Design review of an antibody Fv against a CENP-V/GFA domain protein

The target was a CENP-V/GFA domain-containing protein from Eurotiomycetidae.

Target sequence: MSFKGICNCGNIQVSLDQQPEVTLICHCRNCTKAGGGPFSINYAVEDSTANINDPHASLKIYEDANTDSGNRIQRQFCGNCGSPILSKSPKYPRMSIFKAMLFEELSPPSMEVFTGSRVGFLEPIEGAEQG

Starting Fv, with heavy chain (HC) and light chain (LC) each numbered sequentially: VH: QVQLVQSGSELKKPGASVKVSCKASEYTKSLHYINWVKQAPGQGFEWMGWIDTDTGKPTYAQGFTGRFVFSLDTSVSTAYLQISSLKAEDTATYYCANDRLFAFRYWGQGTTVTVSS VL: DVVMTQTPPSLPVNPGEPASISCRSSQSLNEFLRPLLHHWYLQKPGQSPQLLIYKARFRFSGVPDRFSGSGSGTDFTLKISWVEAEDVGVYFCSQFNGTSFTFGGGTKLEIK

Predicted structure:
Amino acid sequence: MSFKGICNCGNIQVSLDQQPEVTLICHCRNCTKAGGGPFSINYAVEDSTANINDPHASLKIYEDANTDSGNRIQRQFCGNCGSPILSKSPKYPRMSIFKAMLFEELSPPSMEVFTGSRVGFLEPIEGAEQG
Amino acid sequence: QVQLVQSGSELKKPGASVKVSCKASEYTKSLHYINWVKQAPGQGFEWMGWIDTDTGKPTYAQGFTGRFVFSLDTSVSTAYLQISSLKAEDTATYYCANDRLFAFRYWGQGTTVTVSS
Amino acid sequence: DVVMTQTPPSLPVNPGEPASISCRSSQSLNEFLRPLLHHWYLQKPGQSPQLLIYKARFRFSGVPDRFSGSGSGTDFTLKISWVEAEDVGVYFCSQFNGTSFTFGGGTKLEIK
Repeated sequence: MSFKGICNCGNIQVSLDQQPEVTLICHCRNCTKAGGGPFSINYAVEDSTANINDPHASLKIYEDANTDSGNRIQRQFCGNCGSPILSKSPKYPRMSIFKAMLFEELSPPSMEVFTGSRVGFLEPIEGAEQG
Repeated sequence: QVQLVQSGSELKKPGASVKVSCKASEYTKSLHYINWVKQAPGQGFEWMGWIDTDTGKPTYAQGFTGRFVFSLDTSVSTAYLQISSLKAEDTATYYCANDRLFAFRYWGQGTTVTVSS
Repeated sequence: DVVMTQTPPSLPVNPGEPASISCRSSQSLNEFLRPLLHHWYLQKPGQSPQLLIYKARFRFSGVPDRFSGSGSGTDFTLKISWVEAEDVGVYFCSQFNGTSFTFGGGTKLEIK
């Protein structure tokens, strides 16, 4: 049974072989700007376990060279509705980081990163590693 | 469930070559990556690299870029490790392993290569 | 270069007793993917390695529930809540740092 996510307009559908056991939260400023929220929440998966169905060629790519990590990050999003879809890092070429809010179910976070940028009204998530 | 079956152990002299095979018993979906791992006698593991089974492109770990060649024969679902100009320090058991999210889920039984004069 | 330091290098235990093995990375694993990249293996005598724990804390298929993994940051732990004779072997941790895999030096578990 595959685990499915969809952008706001429906043009881009993502399927994963299964729901990943955990999500990862990033507090960096580029993630908060890209998604418009106080953090991003993500599923990290190997490319071979994911399928992107984009029959309208709506998927667009932005090369984000000015990140808090110092790494160049490729951000992919729906050009029709603006929904963030995934990020790729050259450091992990076999992996894709999908935006977890696209999917039916949200797994608990195992880790929060860039917590020095956490907005002041949020508390650390209990049970998640802080970094 | 995937089984990786490796070729038999070999005794070689310095300067010779060896070619270790790793055959997948069931290729229902692409394994995507086959890794090679070295275990010298009484030692831990040293990752040698992987081969992308979809493209045939090898990636070699630092220290394994010269005398070591990874290849595929997709017609028989087999990956190969070739070591040329064998040295005494190449004496080891060599494993092939399939990974998912960088966890080695399935390992071959190992092939021991002994290099002695 | 990441060094994975395992302790203890040798662990003699009586059957039925608990065991704990520690793995420490020489570098902070502050990468976004860090908890997904740490795994544990057992190499029983005369056998190839088998995966025990993946993503620091999840048991691989067929692994008894007396094995558990935990850890974060640079420190990871494998626990066996009670040791059985078939648990004898060498335990290894591993991680992927973005470009290469590194393994701990191993912990030999023996029955006293």

All structures and effects on binding described here were computed, and none was measured in a laboratory.

Variant 1. The edits were HC D99R, LC F32W and LC F96G. HC D99 had formed a salt bridge with target R94, LC F32 had rested against a largely nonpolar patch including target L24, I97 and V113, and LC F96 had met target Y92. The combination was predicted to be severely damaging, and the starting design remained the baseline. The model could not place this binder reliably. A positive charge facing target R94 was a plausible cause, though the other edits could have contributed.

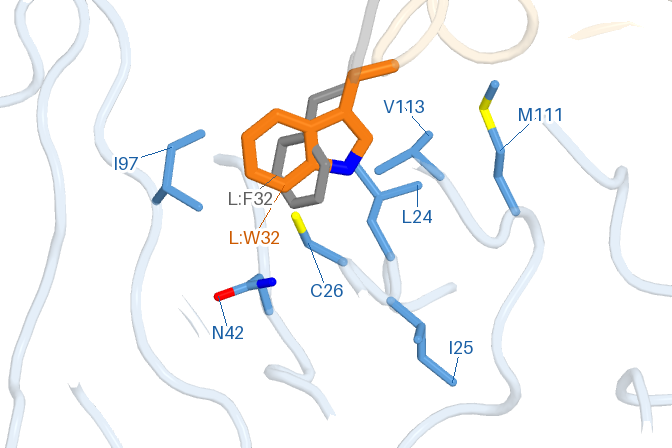
LC F32W is shown near target L24, C26, I97 and V113, with the old side chain gray, the new one orange and target residues blue. In every panel, a dashed line is a polar contact in that particular model; the text follows the consensus of the predictions, so the two can differ.

Variant 2. HC R100Y replaced an arginine paired with target D17. It came with LC F32P at the nonpolar patch and LC P35F, whose proline had touched target M111. This set was computed to be favorable and became the baseline. HC Y100 lay against target T49 in a helix, LC P32 against target V113, and LC F35 against target E129. The new aromatic contacts, or a reshaped CDR-L1 after the proline moved, may have outweighed the lost salt bridge and the reduced coverage of the patch.

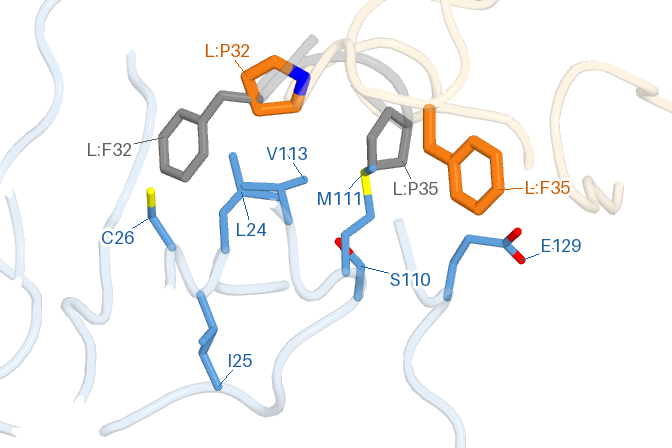
LC F32P and LC P35F are shown with target L24, M111, V113 and E129.

Variant 3. This variant combined HC Y33D, LC P32V and LC Y54S. The original residues had, respectively, leaned on target R94, touched target V113 and hydrogen-bonded to target E21. By the model, it was far less likely to bind, and the baseline stayed. No dependable binding geometry emerged. Losing both tyrosines and the proline's backbone constraint may have been too much, but their effects could not be separated.

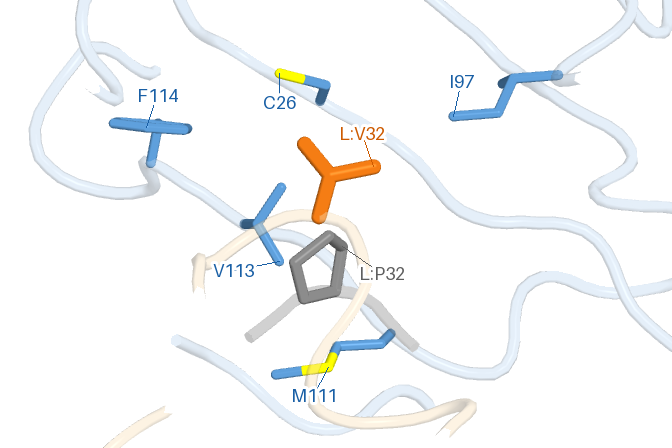
LC P32V is shown with target I97, M111, V113 and F114.

Variant 4. HC S30R changed a CDR-H1 serine that had no consistent target contact. The edit was predicted to be tolerated, with essentially no change, and was not kept. The arginine formed a salt bridge with target D17, but an ion pair at the rim, competing with water, probably added little.

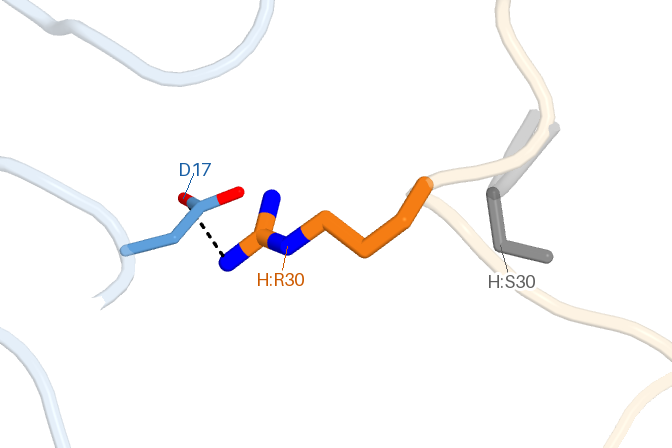
HC S30R is shown with target D17, with the old binder superimposed on the new pose.

Variant 5. HC D99T removed the CDR-H3 carboxylate that had paired with target R94. The change was computed to be unfavorable and was discarded. Threonine only grazed target E46. HC H32 picked up hydrogen bonds to target R94, but HC W50 and HC F102 lost touch with that arginine. The aspartate therefore seemed both to balance the charge and to hold the arginine against these aromatic rings.

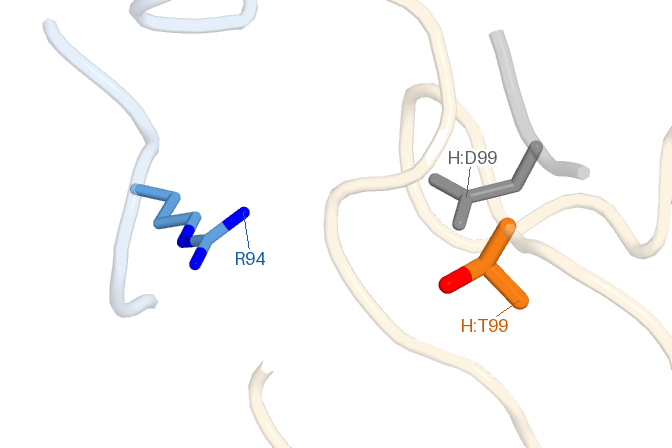
HC D99T is shown with target R94.

Variant 6. The edits were HC H32M, LC L29K and LC L33Y. HC H32 had contacted target S48, LC L29 had brushed target G131, and LC L33 had sat against target Y92 and M95. The variant was about as likely to bind as the baseline, by the model, and was set aside. HC M32 kept the same partner, LC K29 found no steady one, and LC Y33 reached further, to target L24, A44 and I97. There appeared to be room for a ring here, although the wider contact brought no net gain in this combination.

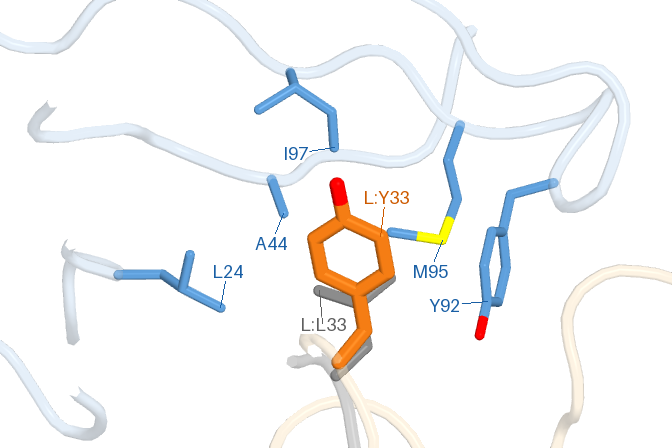
LC L33Y is shown with target L24, A44, Y92, M95 and I97.

Variant 7. HC S30R returned alongside HC H32R and LC F96V. Of the old residues, only HC H32 had a steady contact in the baseline, with target S48. The model predicted the combination to be advantageous, and it became the baseline. HC R32 stayed against target S48, HC R30 had no stable partner, and LC V96 lightly touched target Y92. Elsewhere, HC Y33 and HC Y100 gained contact with target E46. Since HC S30R alone had been neutral, the benefit may have involved the other edits and a small resettling of the loops.

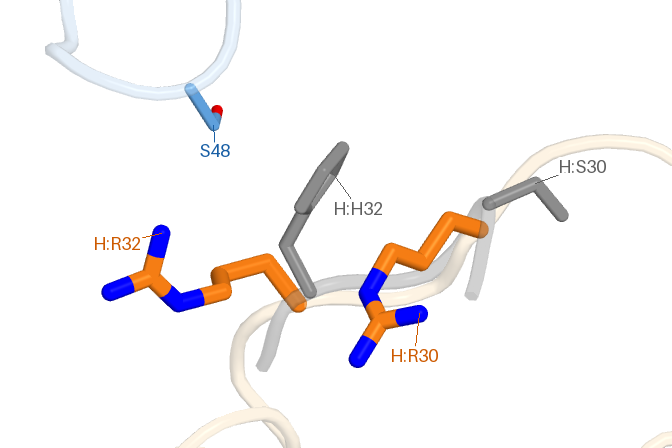
HC H32R and HC S30R are shown with target S48.

Variant 8. LC E31D shortened a CDR-L1 acid that had formed a salt bridge with target K91 and a hydrogen bond with target Y92. Its computed effect was neutral, so the baseline was unchanged. Aspartate preserved both interactions, suggesting that this target loop could accommodate a carboxylate of either length.

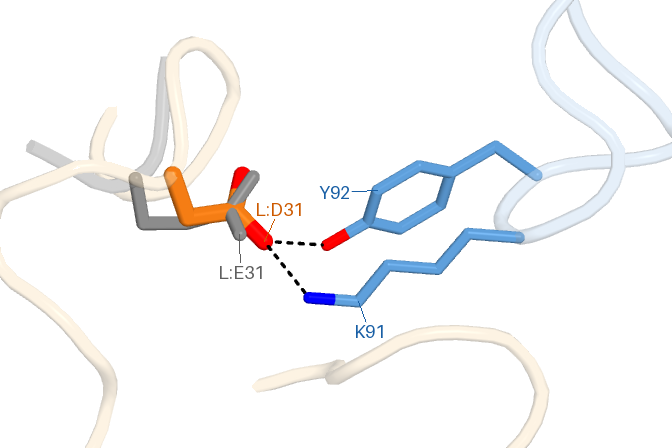
LC E31D is shown with target K91 and Y92.

Variant 9. LC F58P replaced a CDR-L2 ring that had covered target E21 and V22. It was predicted to be damaging and was dropped. Proline retained only the contact with target V22, and LC K55 lost its salt bridge to target E21. Despite new contacts elsewhere, the result suggested that the ring helped keep this glutamate engaged.

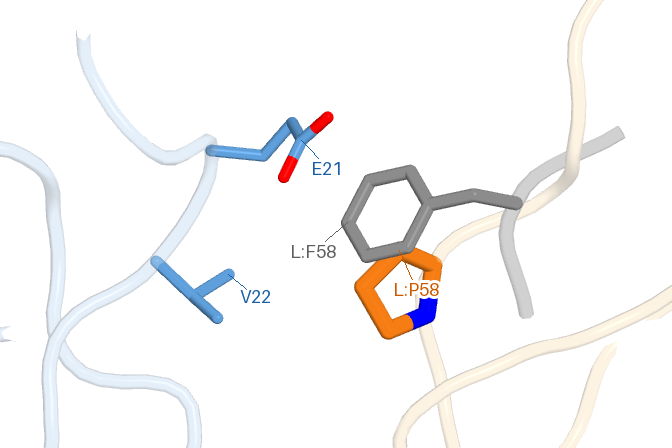
LC F58P is shown with target E21 and V22.

Variant 10. HC L101S put a small polar residue in place of a CDR-H3 leucine that had pressed against target E46 and M95. The model rated this variant more likely to bind, and it became the baseline. Serine made only slight contact with target E46 and T49. However, HC F102 gained contact with target E46 and M95, HC Y100 hydrogen-bonded to target D17, and HC D99 no longer sat close to the like charge of target E46. Removing bulk probably let the neighboring residues settle better.

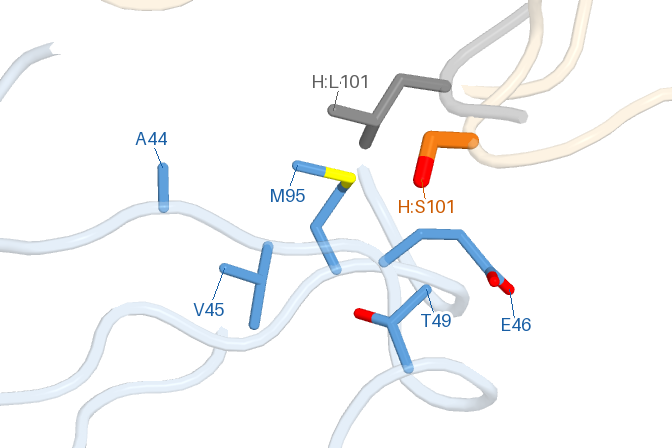
HC L101S is shown with target V45, E46, T49 and M95.

Variant 11. LC N30F, LC E31D and LC N97H were made together. LC N30 had skimmed target V113 and G131, while LC E31 had engaged target K91 and Y92, and LC N97 had hydrogen-bonded to the same pair. The edits were predicted to be tolerated without benefit and were not retained. LC F30 only brushed target G131, LC D31 again matched the glutamate, and LC H97 bonded to target K91 but not Y92. Preserving most of the polar network may explain the unchanged outcome.

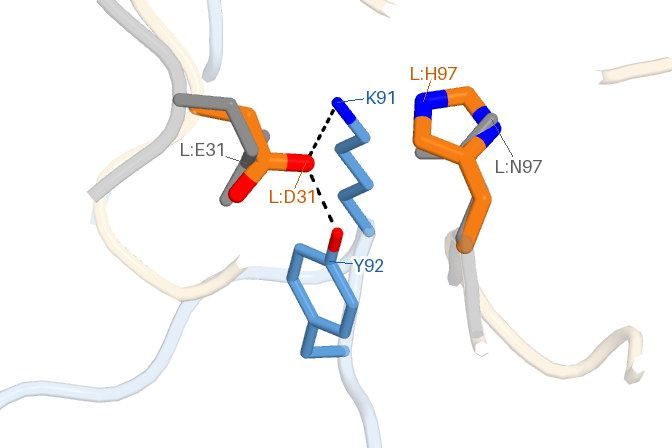
LC E31D and LC N97H are shown with target K91 and Y92.

Variant 12. LC F58V exchanged the ring lying against target E21 for a short, branched side chain. This was computed to be strongly unfavorable, and the baseline stood. Valine scarcely reached target E21, and the hydrogen bonds from LC Y54 to target E21 and from LC E31 to target Y92 disappeared. As with proline, a smaller residue seemed unable to support the polar contacts around the glutamate.

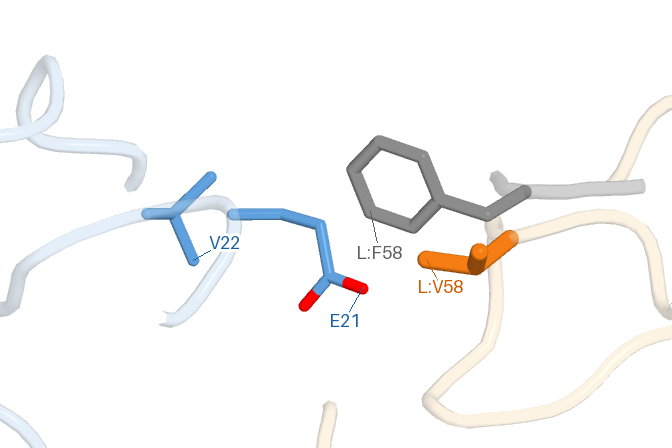
LC F58V is shown with target E21 and V22.

Variant 13. The edits were HC Y33W, LC F35H and LC G98E. HC Y33 had flanked target R94, LC F35 had lain against target E129, and LC G98 had just reached target K91 and Y92. The variant was less likely to bind, by the model, and was not adopted. HC W33 added a hydrogen bond to target E46, LC H35 added one to target S110, and LC E98 touched target K91. Meanwhile, LC R34 lost its salt bridge to target E129 and LC N97 lost its hydrogen bonds, which may have cost more than the additions supplied.

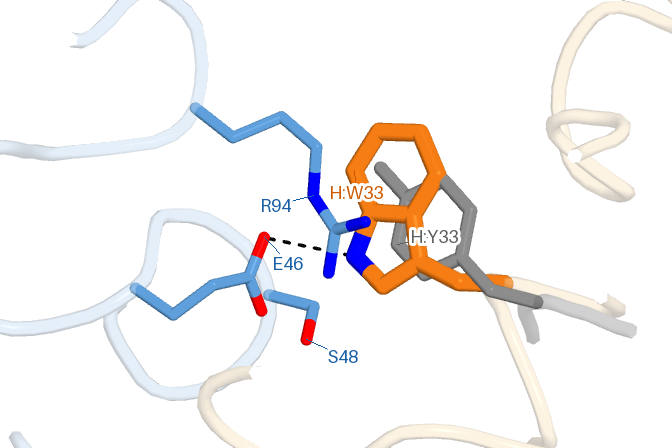
HC Y33W is shown with target E46, S48 and R94.

Variant 14. HC R32I, HC F102Y and LC F35H were combined. HC R32 had only glanced off target S48, HC F102 had spanned target E46, R94 and M95, and LC F35 had met target E129. The prediction was that these edits were highly damaging, leaving the baseline in place. HC I32 remained marginal, LC H35 hydrogen-bonded to target E129, and HC Y102 no longer contacted target E46. HC D99 again approached that glutamate, and the LC hold on target Y92 and M95 loosened. The added hydroxyl may have disturbed the central fit, but no variant isolated it.

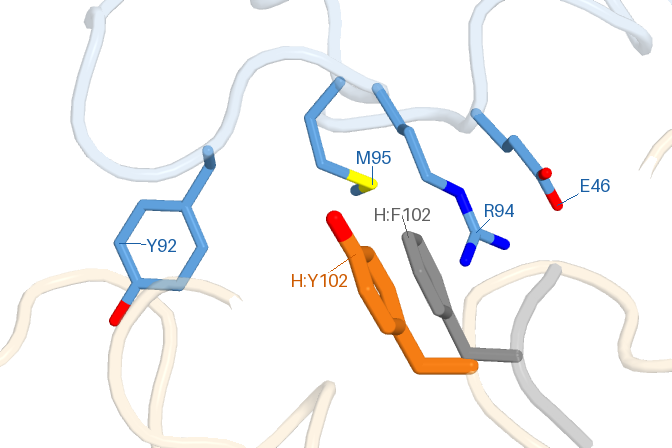
HC F102Y is shown with target E46, Y92, R94 and M95.

Variant 15. This variant carried HC Y33R, HC F102S and LC L33F. Both HC rings had bordered target R94, HC F102 had also touched target E46 and M95, and LC L33 had contacted target Y92 and M95. The model found it much less likely to bind, so the baseline was retained. The binder shifted position. HC R33 paired with target E46 but sat near the positive target R94, HC S102 made little contact, and LC F33 extended to target L24, A44 and I97. Charge repulsion and the loss of rings around the arginine were plausible causes.

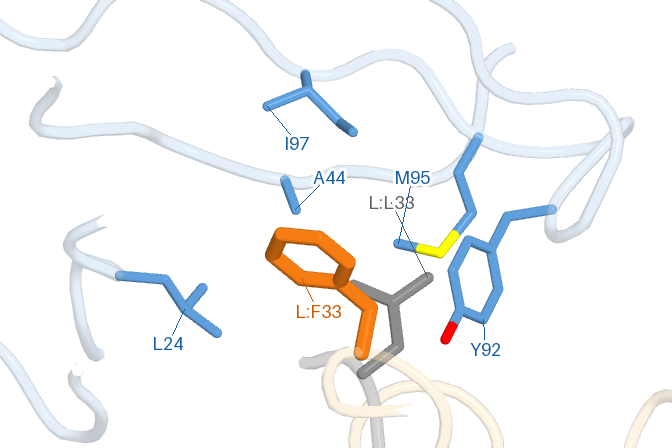
LC L33F is shown with target L24, A44, Y92, M95 and I97.

The best design was variant 10, which had a confidently modelled interface and was predicted to be far more likely to bind than the start. It carried HC S30R, H32R, R100Y and L101S, with LC F32P, P35F and F96V.

Final sequence: VH: QVQLVQSGSELKKPGASVKVSCKASEYTKRLRYINWVKQAPGQGFEWMGWIDTDTGKPTYAQGFTGRFVFSLDTSVSTAYLQISSLKAEDTATYYCANDYSFAFRYWGQGTTVTVSS VL: DVVMTQTPPSLPVNPGEPASISCRSSQSLNEPLRFLLHHWYLQKPGQSPQLLIYKARFRFSGVPDRFSGSGSGTDFTLKISWVEAEDVGVYFCSQVNGTSFTFGGGTKLEIK

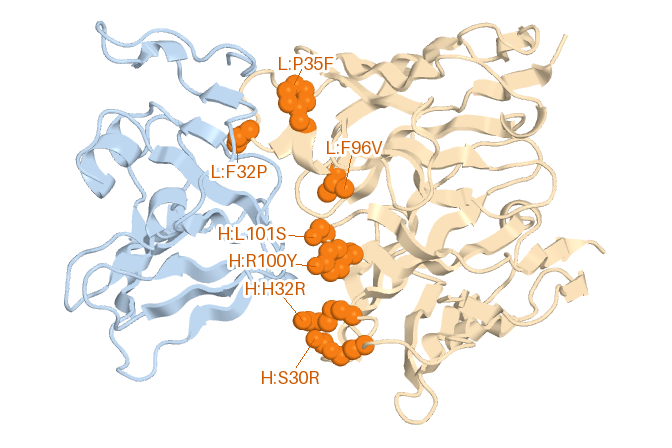
The whole final complex is shown with the target pale blue, the binder pale orange and side chains that differ from the start as orange spheres.

Overall, the predictions favored meeting target R94 with an acid at HC 99 and the rings of HC Y33, W50 and F102. They preferred a small serine to leucine at HC 101, beside HC Y100, which reached target D17 and T49. Target K91 and Y92 were served by either acid at LC 31, a hydrogen-bonding residue at LC 97 and nonpolar contact from LC L33 and L37. Target E21 was best met by LC F58 alongside LC Y54 and K55, and target E129 by LC R34 and F35.

The clearest edits to avoid, in the model, were removing the HC 99 acid and shrinking LC F58. Positive charge beside target R94, replacements of HC Y33 or F102, and LC F35H also accompanied poorer predictions, though only in combinations. Extra contacts were not enough to improve the prediction, particularly when established ones were lost.